# Designing a minibinder against a YgiT-type zinc finger

A phenylalanine sits in a short loop between a strand and a helix of the target, a bacterial YgiT-type zinc finger. Around it lies a hydrophobic patch rimmed with charges, the site addressed by a helical minibinder of 91 residues. All structures and binding verdicts here come from computed predictions of the interface, not from measurement.

Target: MVCDICGKEGARIRYVTRSYGKGDNLLVIENIPLVSCPHCGESYFTVETLHEIERIKLHRQSFATKRQVAIAEFASS

Starting binder: MNAALRRFINDVRRMPGLSREEKSTVIVALIRFVRRFRRMKRRPSREEMRRDWETVLLAMRVLMSDDEFREMSRMLEVGFNDIADELLAEQ

A model of the two together, with the target as the first chain:
């Protein structure tokens, strides 16, 4: 596919996991499609993907499955 | 690339709360916004440009915290007006 940043062919879809929010509002979204271009080294989300992320954030009770997560707090200095 | 577009891209690249891919996502939305109105065979209206600017706002809103997005509202408004003014001048 064509890279929207450098204009060259060869961009590919990678799937990534991202977290949004903090604490009791933490949301983890898996399998998000990310455009990755080997020519310019840039990666970005498409508009369609951004709409879906927003939709998941707004309707998380419908889309999200709750799982237990290990949480570690970084100890300072 | 016009001066307003360049300034806005530089502002995005300097944001400390966005990852490289998040910055690139905003920049792609901006490139597509500008490209659409440069390819137009007629003069775009400011209203058309503001409606399509919602895609740039979507990228920011989804990728930033609510507090960070709120802090950027002036930069986003100034950026839109500057870029729209330059696109209208290119007719």
């Amino acid at each position: 596919m064509v890279c929207d940043i450098c204009g060259k062919e060869g961009a590919r879809i990678r799937y990534v996991t991202r977290s949004y929010g903090k604490g009791d509002n933490l949301l983890v979204i898996e399998n998000i499609p990310l455009v990755s271009c080997p020519h310019c080294g840039e990666s970005y989300f498409t508009v369609e993907t951004l709409h879906e992320i927003e939709r998941i954030k707004l309707h998380r009770q419908s889309f999200a499955t709750k799982r237990q997560v290990a949480i570690a707090e970084f100890a300072s200095s | 690339m016009n001066a307003a577009l360049r300034r806005f891209i530089n502002d995005v690249r300097r944001m400390p709360g966005l990852s490289r891919e998040e910055k690139s996502t905003v920049i792609v939305a901006l490139i597509r916004f500008v490209r659409r109105f440069r390819r137009m065979k007629r003069r775009p209206s400011r209203e058309e440009m503001r409606r399509d600017w919602e895609t740039v706002l979507l990228a920011m809103r989804v990728l930033m915290s609510d507090d960070e997005f709120r802090e950027m509202s002036r930069m986003l408004e100034v950026g839109f007006n500057d870029i729209a003014d330059e696109l209208l001048a290119e007719q």

The binder's helix 2 crosses that phenylalanine, Phe45, while its helix 3 lies against the target's helix. Each mutant is built from, and compared with, the current lead, the best design so far. Changes are always in the binder.

## The two contact helices

The first mutant combines Arg20Tyr and Val62Ala. Arg20 forms a salt bridge with target Glu42, and Val62 packs against target Leu50, Ile53 and Glu54. The pair underperforms badly in silico. Tyr20 offers only a neutral hydrogen bond, and Ala62 loses the packing on Ile53 and Glu54, so lost charge pairing and lost burial may both contribute.

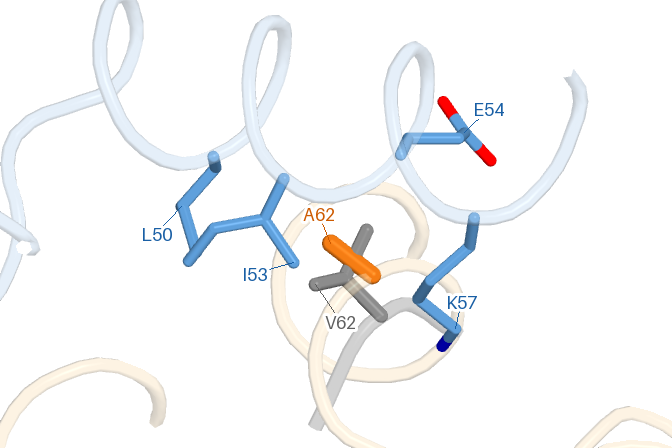
Val62Ala near target Leu50, Ile53, Glu54 and Lys57, with the old side chain gray, the new one orange and target residues blue. Each close-up shows one of several predicted models, with close polar atoms joined by dashes; a bond that most other predictions lack is treated as absent in the text.

Next come Ile31Leu and Met75Phe. Ile31 grazes target Asp4 and Ile5, while Met75, in helix 4, has no lasting contact. The predicted effect is positive, and this becomes the current lead. Leu31 only brushes Asp4 and Phe75 stays off the target, but binder Arg35 gains a hydrogen bond to the Asp4 backbone. The benefit may be indirect, through how the helices sit, and cannot be assigned to either change.

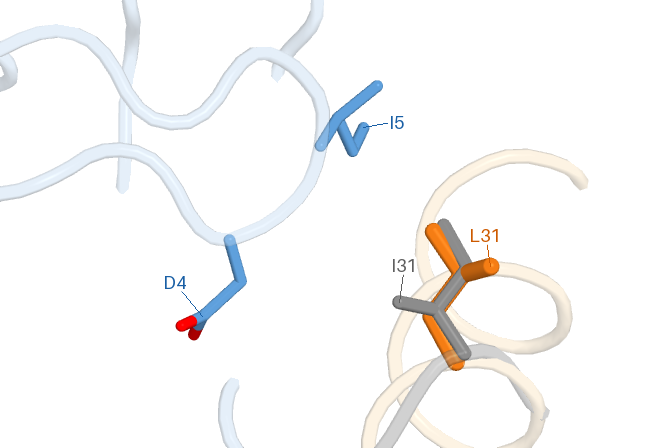
Ile31Leu beside target Asp4 and Ile5.

Arg13Leu, Glu21Asp, Ser24Ala and Leu58Ala arrive together. Arg13 skims target Glu42, Glu21 pairs with target Arg18, Ser24 hydrogen-bonds to Glu42, and Leu58 rests on target Leu50, His51 and Glu54. The mutant is expected to reduce affinity greatly. Asp21 keeps the salt bridge, but Ala24 has no hydroxyl to donate, and Leu13 and Ala58 fall out of contact. The missing hydrogen bond and hydrophobic cover are plausible causes.

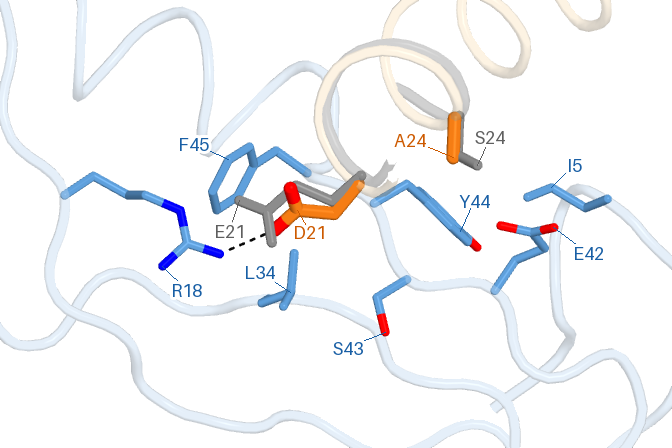
Glu21Asp and Ser24Ala with target Ile5, Arg18, Leu34 and Glu42 through Phe45.

## The face of the target's helix

Arg20His and Ser24Thr alter the partners of target Glu42, while Leu58Phe and Val62Ile enlarge the residues covering target Leu50. In silico, this combination underperforms by a wide margin. Thr24 keeps its hydrogen bond and adds packing, and Phe58 extends to target Val47. However, His20 turns the salt bridge into a hydrogen bond, and Ile62 slips off Leu50. Extra bulk apparently fails to offset such losses.

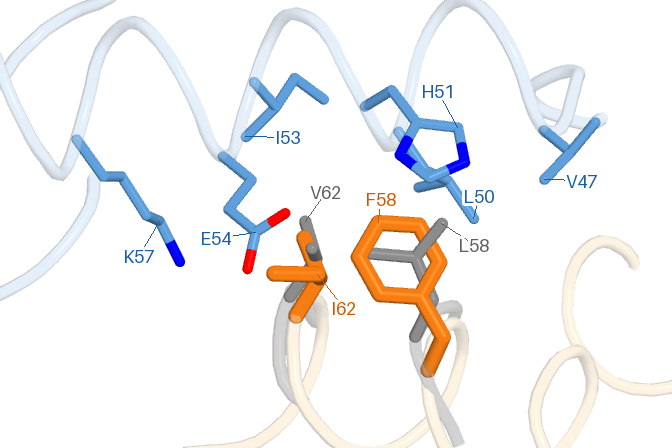
Val62Ile and Leu58Phe against target Val47, Leu50, His51, Ile53, Glu54 and Lys57.

Another mutant carries Leu31Val, Thr55Ser, Leu58Met and Ala59Val. Leu31 lightly meets target Asp4, Thr55 leans on target Val47, Leu58 covers the target's helix, and Ala59 just reaches its Leu50. The predicted effect is strongly negative. No reliable bound arrangement emerges, so there are no contacts from which to read a cause.

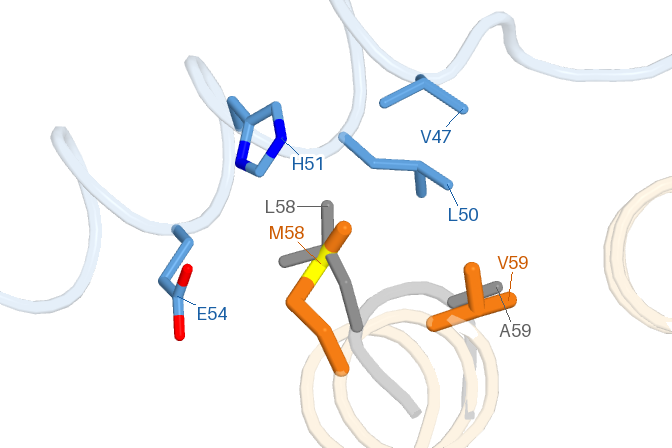
Leu58Met and Ala59Val, shown with target Val47, Leu50, His51 and Glu54.

Now consider Val28Ile, Leu31Met, Leu58Gln and Arg61Tyr. Val28 nestles among target Asp4, Ile5 and Tyr44, with Leu31 at the edge of Asp4. Leu58 covers target Leu50, and Arg61 pairs with target Glu54. A large drop in affinity is predicted. Ile28, Met31 and binder Arg35 all lose touch with Asp4. Gln58 hydrogen-bonds to target His51 and Glu54 but leaves Leu50, and Tyr61 merely packs on Glu54. The new polar bonds probably do not repay the lost burial and salt bridge.

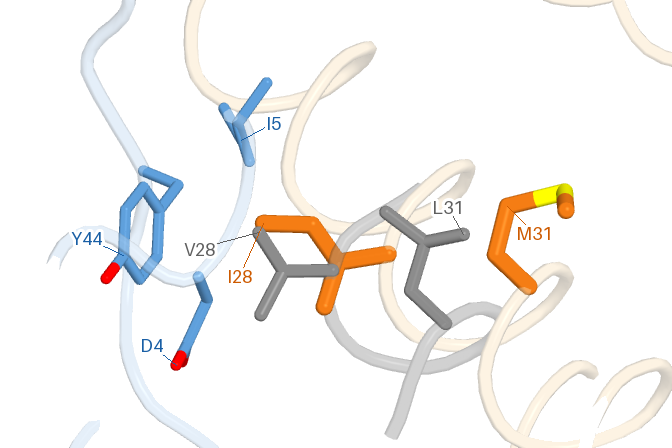
Val28Ile and Leu31Met near target Asp4, Ile5 and Tyr44.

Arg13Lys accompanies Leu58Tyr, Ala59Gly and Val62Gly. Arg13 is only loosely near target Glu42; the other three surround target Leu50, with Ala59 barely reaching it. This mutant underperforms in silico. Lys13 makes no stable contact, Tyr58 packs on target His51 and Glu54 but not Leu50, and the glycines only graze the surface. Binder Arg61 also loses its salt bridge. Glycine offers no side chain and tends to loosen helices, which may compound the uncovering of Leu50.

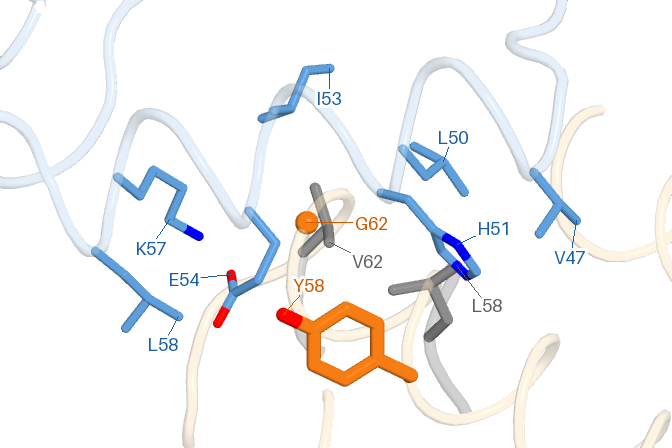
Val62Gly and Leu58Tyr facing the target's helix, including Val47, Leu50, His51, Ile53, Glu54 and Lys57.

## Phe45 and its surroundings

Thr25Tyr is paired with Thr55Met. Thr25 hydrogen-bonds to the backbone of target Phe45 and packs on Phe45 and Leu50, while Thr55 touches target Val47. The expected loss of affinity is severe. The model finds no dependable placement for the binder. Tyrosine may be too large for a spot where threonine reaches the target's backbone, though Met55 could share responsibility.

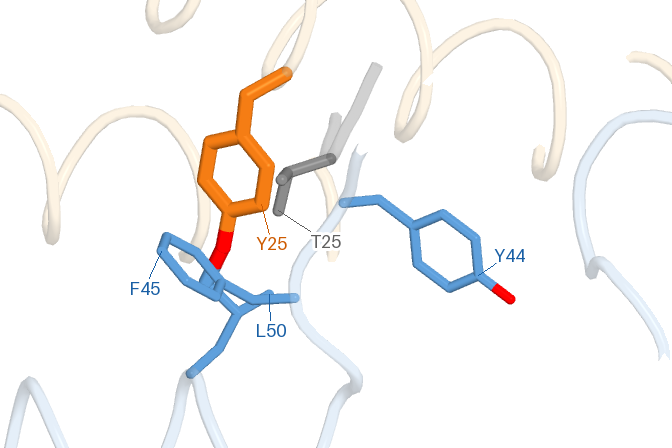
Thr25Tyr with target Tyr44, Phe45 and Leu50.

Leu58Tyr returns, this time with Leu63Ile. Both leucines contact target Leu50, and Leu58 also meets target His51 and Glu54. Here the predicted effect is heavily negative. Tyr58 keeps all these partners and adds hydrogen bonds to His51 and Glu54, whereas Ile63 hardly reaches Leu50. Branching close to the backbone may spoil the fit at 63, but the contacts do not explain so large a decline.

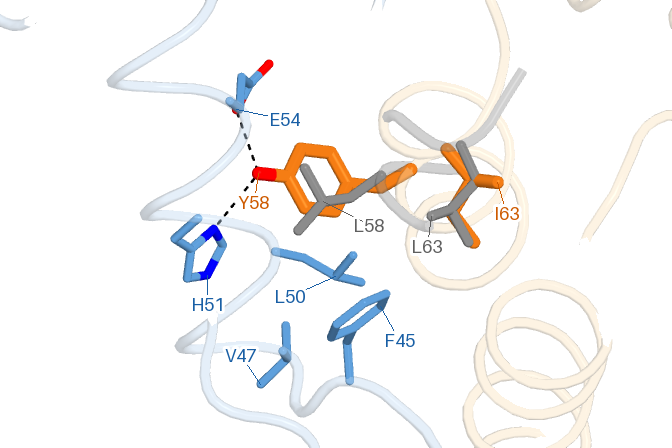
Leu58Tyr and Leu63Ile near target Phe45, Val47, Leu50, His51 and Glu54.

Take Glu21Asn, Val28Thr, Leu31Thr and Leu58Met. Glu21 pairs with target Arg18, Val28 and Leu31 lie by the target's Asp4 loop, and Leu58 sits on its helix. The mutant falls far short of the current lead in silico. Binder Glu22 takes over Arg18 from the neutral Asn21. Thr28 keeps only target Ile5, Thr31 and binder Arg35 leave Asp4, and Met58 loses target Glu54. Thinner packing on both sides of the site is a reasonable explanation.

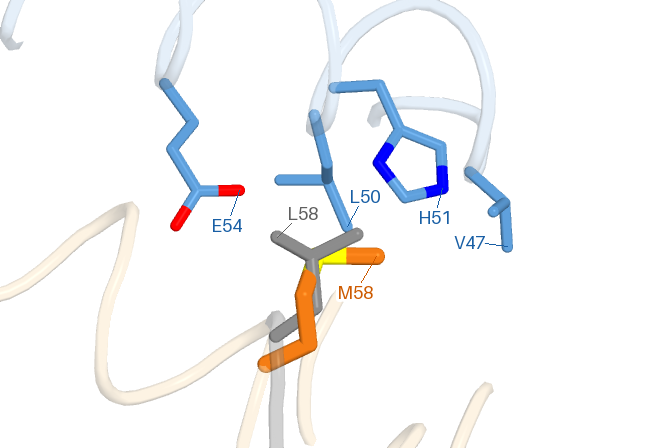
Leu58Met against target Val47, Leu50, His51 and Glu54.

Leu18Lys, Glu21Asn, Arg32Tyr and Val62Ser form the next set. Binder Leu18 is a loop residue without steady contact, Glu21 pairs with target Arg18, Arg32 brushes target Val47, and Val62 packs on the target's helix. Predicted affinity falls sharply. Lys18 stays off the target, binder Glu22 again picks up Arg18, and Tyr32 hydrogen-bonds to target Asp4. Ser62 gives up the packing for a backbone hydrogen bond to target Tyr20, likely a poor trade on a hydrophobic surface.

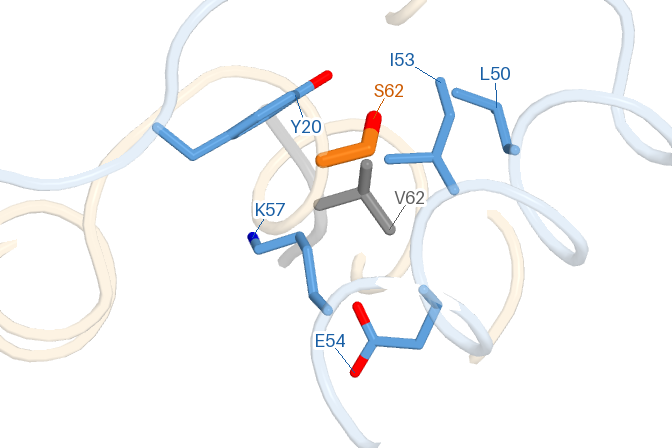
Val62Ser with target Tyr20, Leu50, Ile53, Glu54 and Lys57.

## Helix 3 and the charged rim

Leu31Ile restores the starting residue where Leu31 grazes target Asp4, and Arg61Glu replaces the salt-bridge partner of target Glu54. The modelled effect is negative and large. Ile31 still grazes Asp4, but binder Arg35 loses its backbone hydrogen bond, and Glu61 puts a negative charge beside Glu54. Repulsion is the likelier main cause, although the reversion may contribute.

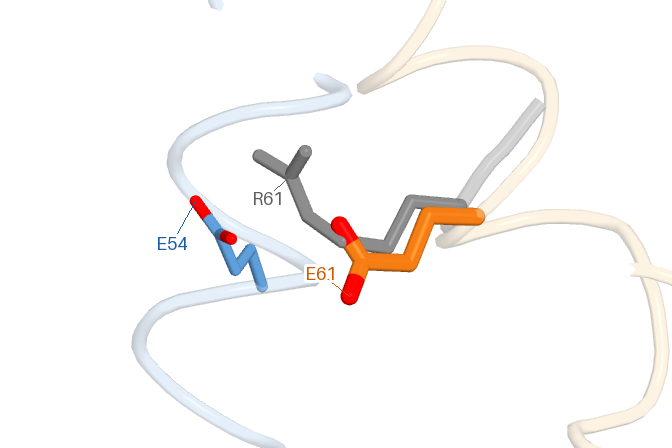
Arg61Glu beside target Glu54.

Phe8Tyr, Thr55Ser, Leu57Lys and Met60Phe follow. Of the original residues, only Thr55 consistently touches the target, at Val47. This mutant outperforms the current lead in silico and replaces it. Ser55 keeps the Val47 contact, the other three remain off the target, and binder Glu21 shifts from target Ser43 to Leu34. The contacts say little about the gain, which may reflect better support of the binder's helices. Ser55 also appeared in an unsuccessful mutant, so context matters.

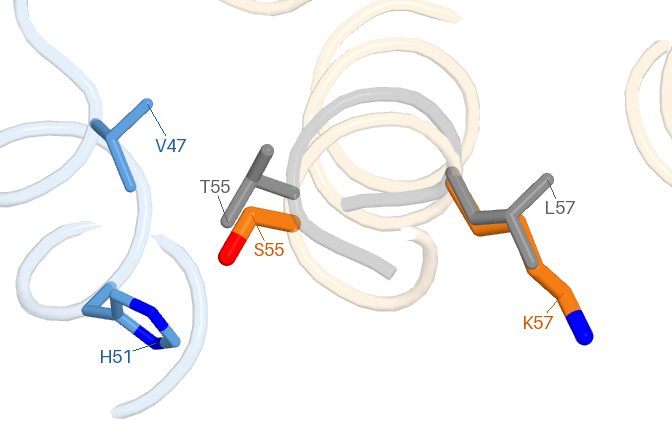
The binder changes Thr55Ser and Leu57Lys, with target Val47 and His51.

The new lead receives Glu21Gln, Ala29Lys, Leu58Met and Arg61His. Glu21 and Arg61 pair with target Arg18 and Glu54 respectively, Ala29 skims target Val47, and Leu58 packs on the target's helix. Affinity is expected to suffer greatly. The prediction yields no trustworthy complex. Removing charged partners while crowding a lysine near Val47 could explain this, but no contacts are available to check.

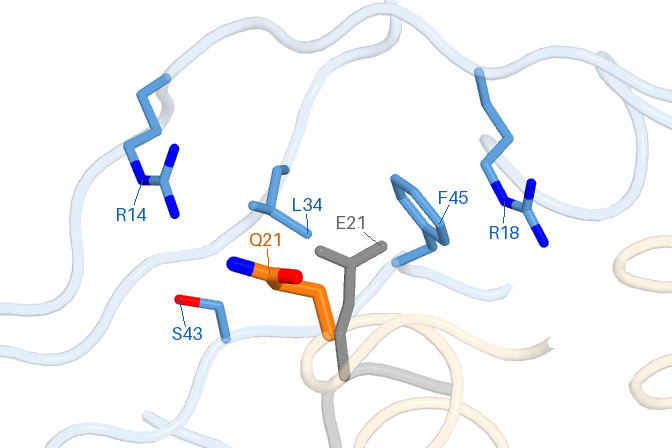
Glu21Gln with target Arg14, Arg18, Leu34, Ser43 and Phe45.

Another combination is Arg20Lys, Glu21Asn, Met49Ile and Val62Gly. Arg20 and Glu21 pair with target Glu42 and Arg18, Met49 has no regular contact, and Val62 covers target Leu50 and Ile53. It underperforms markedly in silico. Lys20 retains the charge yet hardly touches Glu42, Asn21 loses its salt bridge, and Ile49 remains off the target. Gly62 keeps only a backbone hydrogen bond, now to target Tyr20, and binder Leu58 leaves Leu50. Arginine's reach and valine's bulk may both be missed.

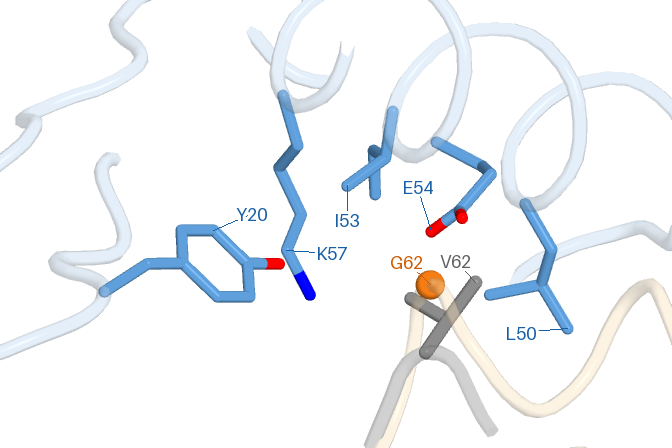
Val62Gly near target Tyr20, Leu50, Ile53, Glu54 and Lys57.

## The Asp4 and Ile5 loop

Ser24Met, Ile27Tyr, Arg32Glu and Arg35His all lie in helix 2. Ser24 bonds to target Glu42, and Ile27 has no persistent contact. Arg32 now packs on target Val47 and pairs with target Glu48, while Arg35 bonds to the backbone of target Asp4. The mutant is expected to reduce affinity. Met24 trades its hydrogen bond for packing on Glu42 and target Ile5, which Tyr27 also grazes. His35 loses contact, and Glu32 sits near the like-charged Asp4. This acidic edge seems to prefer positive partners.

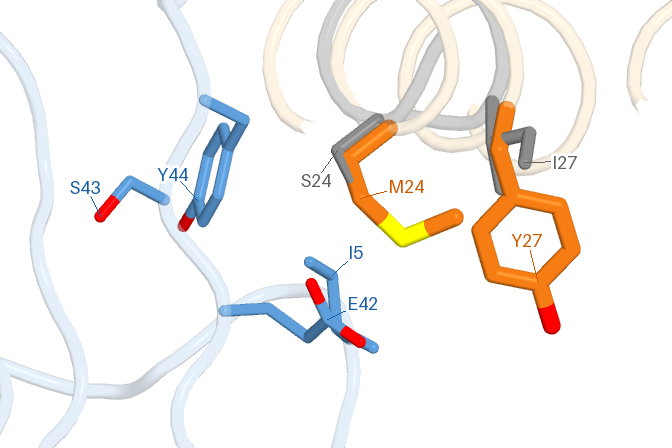
Ser24Met and Ile27Tyr with target Ile5, Glu42, Ser43 and Tyr44.

Glu21Thr comes with Val28His. Glu21 pairs with target Arg18 and packs on target Leu34 and Phe45, while Val28 sits among target Asp4, Ile5 and Tyr44. The predicted effect is roughly neutral, and the current lead stays. Thr21 hydrogen-bonds to target Ser43, and binder Glu22 takes over Arg18. His28 keeps Tyr44 and hydrogen-bonds to Asp4 and the backbone of target Val47. These replacements may balance the losses, suggesting that neither Glu21 nor Val28 is indispensable.

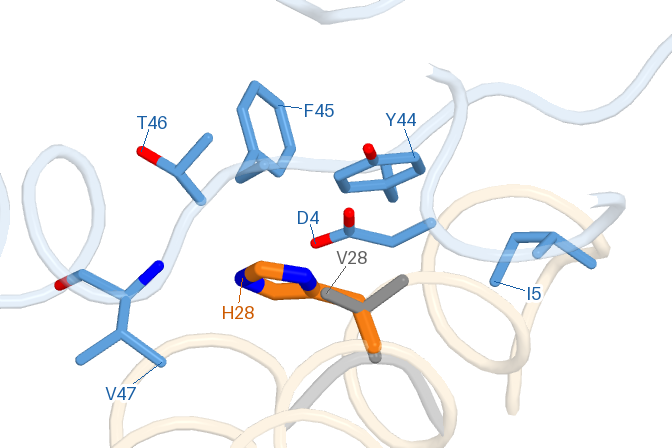
Val28His among target Asp4, Ile5 and Tyr44 through Val47.

## What the site asks of a binder

The best design carries Ile31Leu and Met75Phe together with Phe8Tyr, Thr55Ser, Leu57Lys and Met60Phe. It outperforms the starting binder in silico, and its interface is predicted with confidence.

Final binder: MNAALRRYINDVRRMPGLSREEKSTVIVALLRFVRRFRRMKRRPSREEMRRDWESVKLAFRVLMSDDEFREMSRFLEVGFNDIADELLAEQ

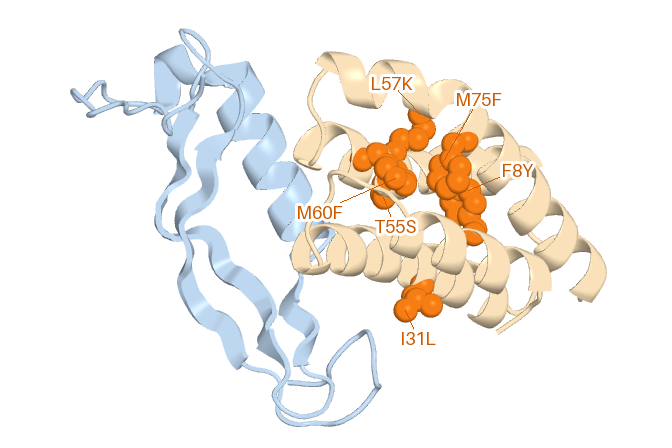
The final complex, with the target pale blue, the binder pale orange and side chains that differ from the start as orange spheres.

Every mutant combines changes, so preferences at single positions remain inferences. Both gains preserve the central contact residues and mostly alter positions with little or no contact.

At the center, the predictions favor a compact Thr25 bonding to the backbone of target Phe45, and the aliphatic Leu58 and Val62 covering target Leu50, with Leu63 left in place. Small hydroxyl side chains suit binder position 24, by target Glu42, and position 55, by target Val47. Position 28 takes valine against target Ile5 and Tyr44, or possibly a histidine that makes its own hydrogen bonds.

Around the rim, they favor binder arginines at 20 for target Glu42, at 61 for Glu54, at 32 for Glu48 and at 35 for the Asp4 backbone, with leucine nearby at 31. Target Arg18 can pair with a binder glutamate at either 21 or 22. The predictions argue against acidic side chains near target Asp4 or Glu54, bulk at binder position 25, shrinking Val62, and replacing Leu58, even with a residue that adds hydrogen bonds.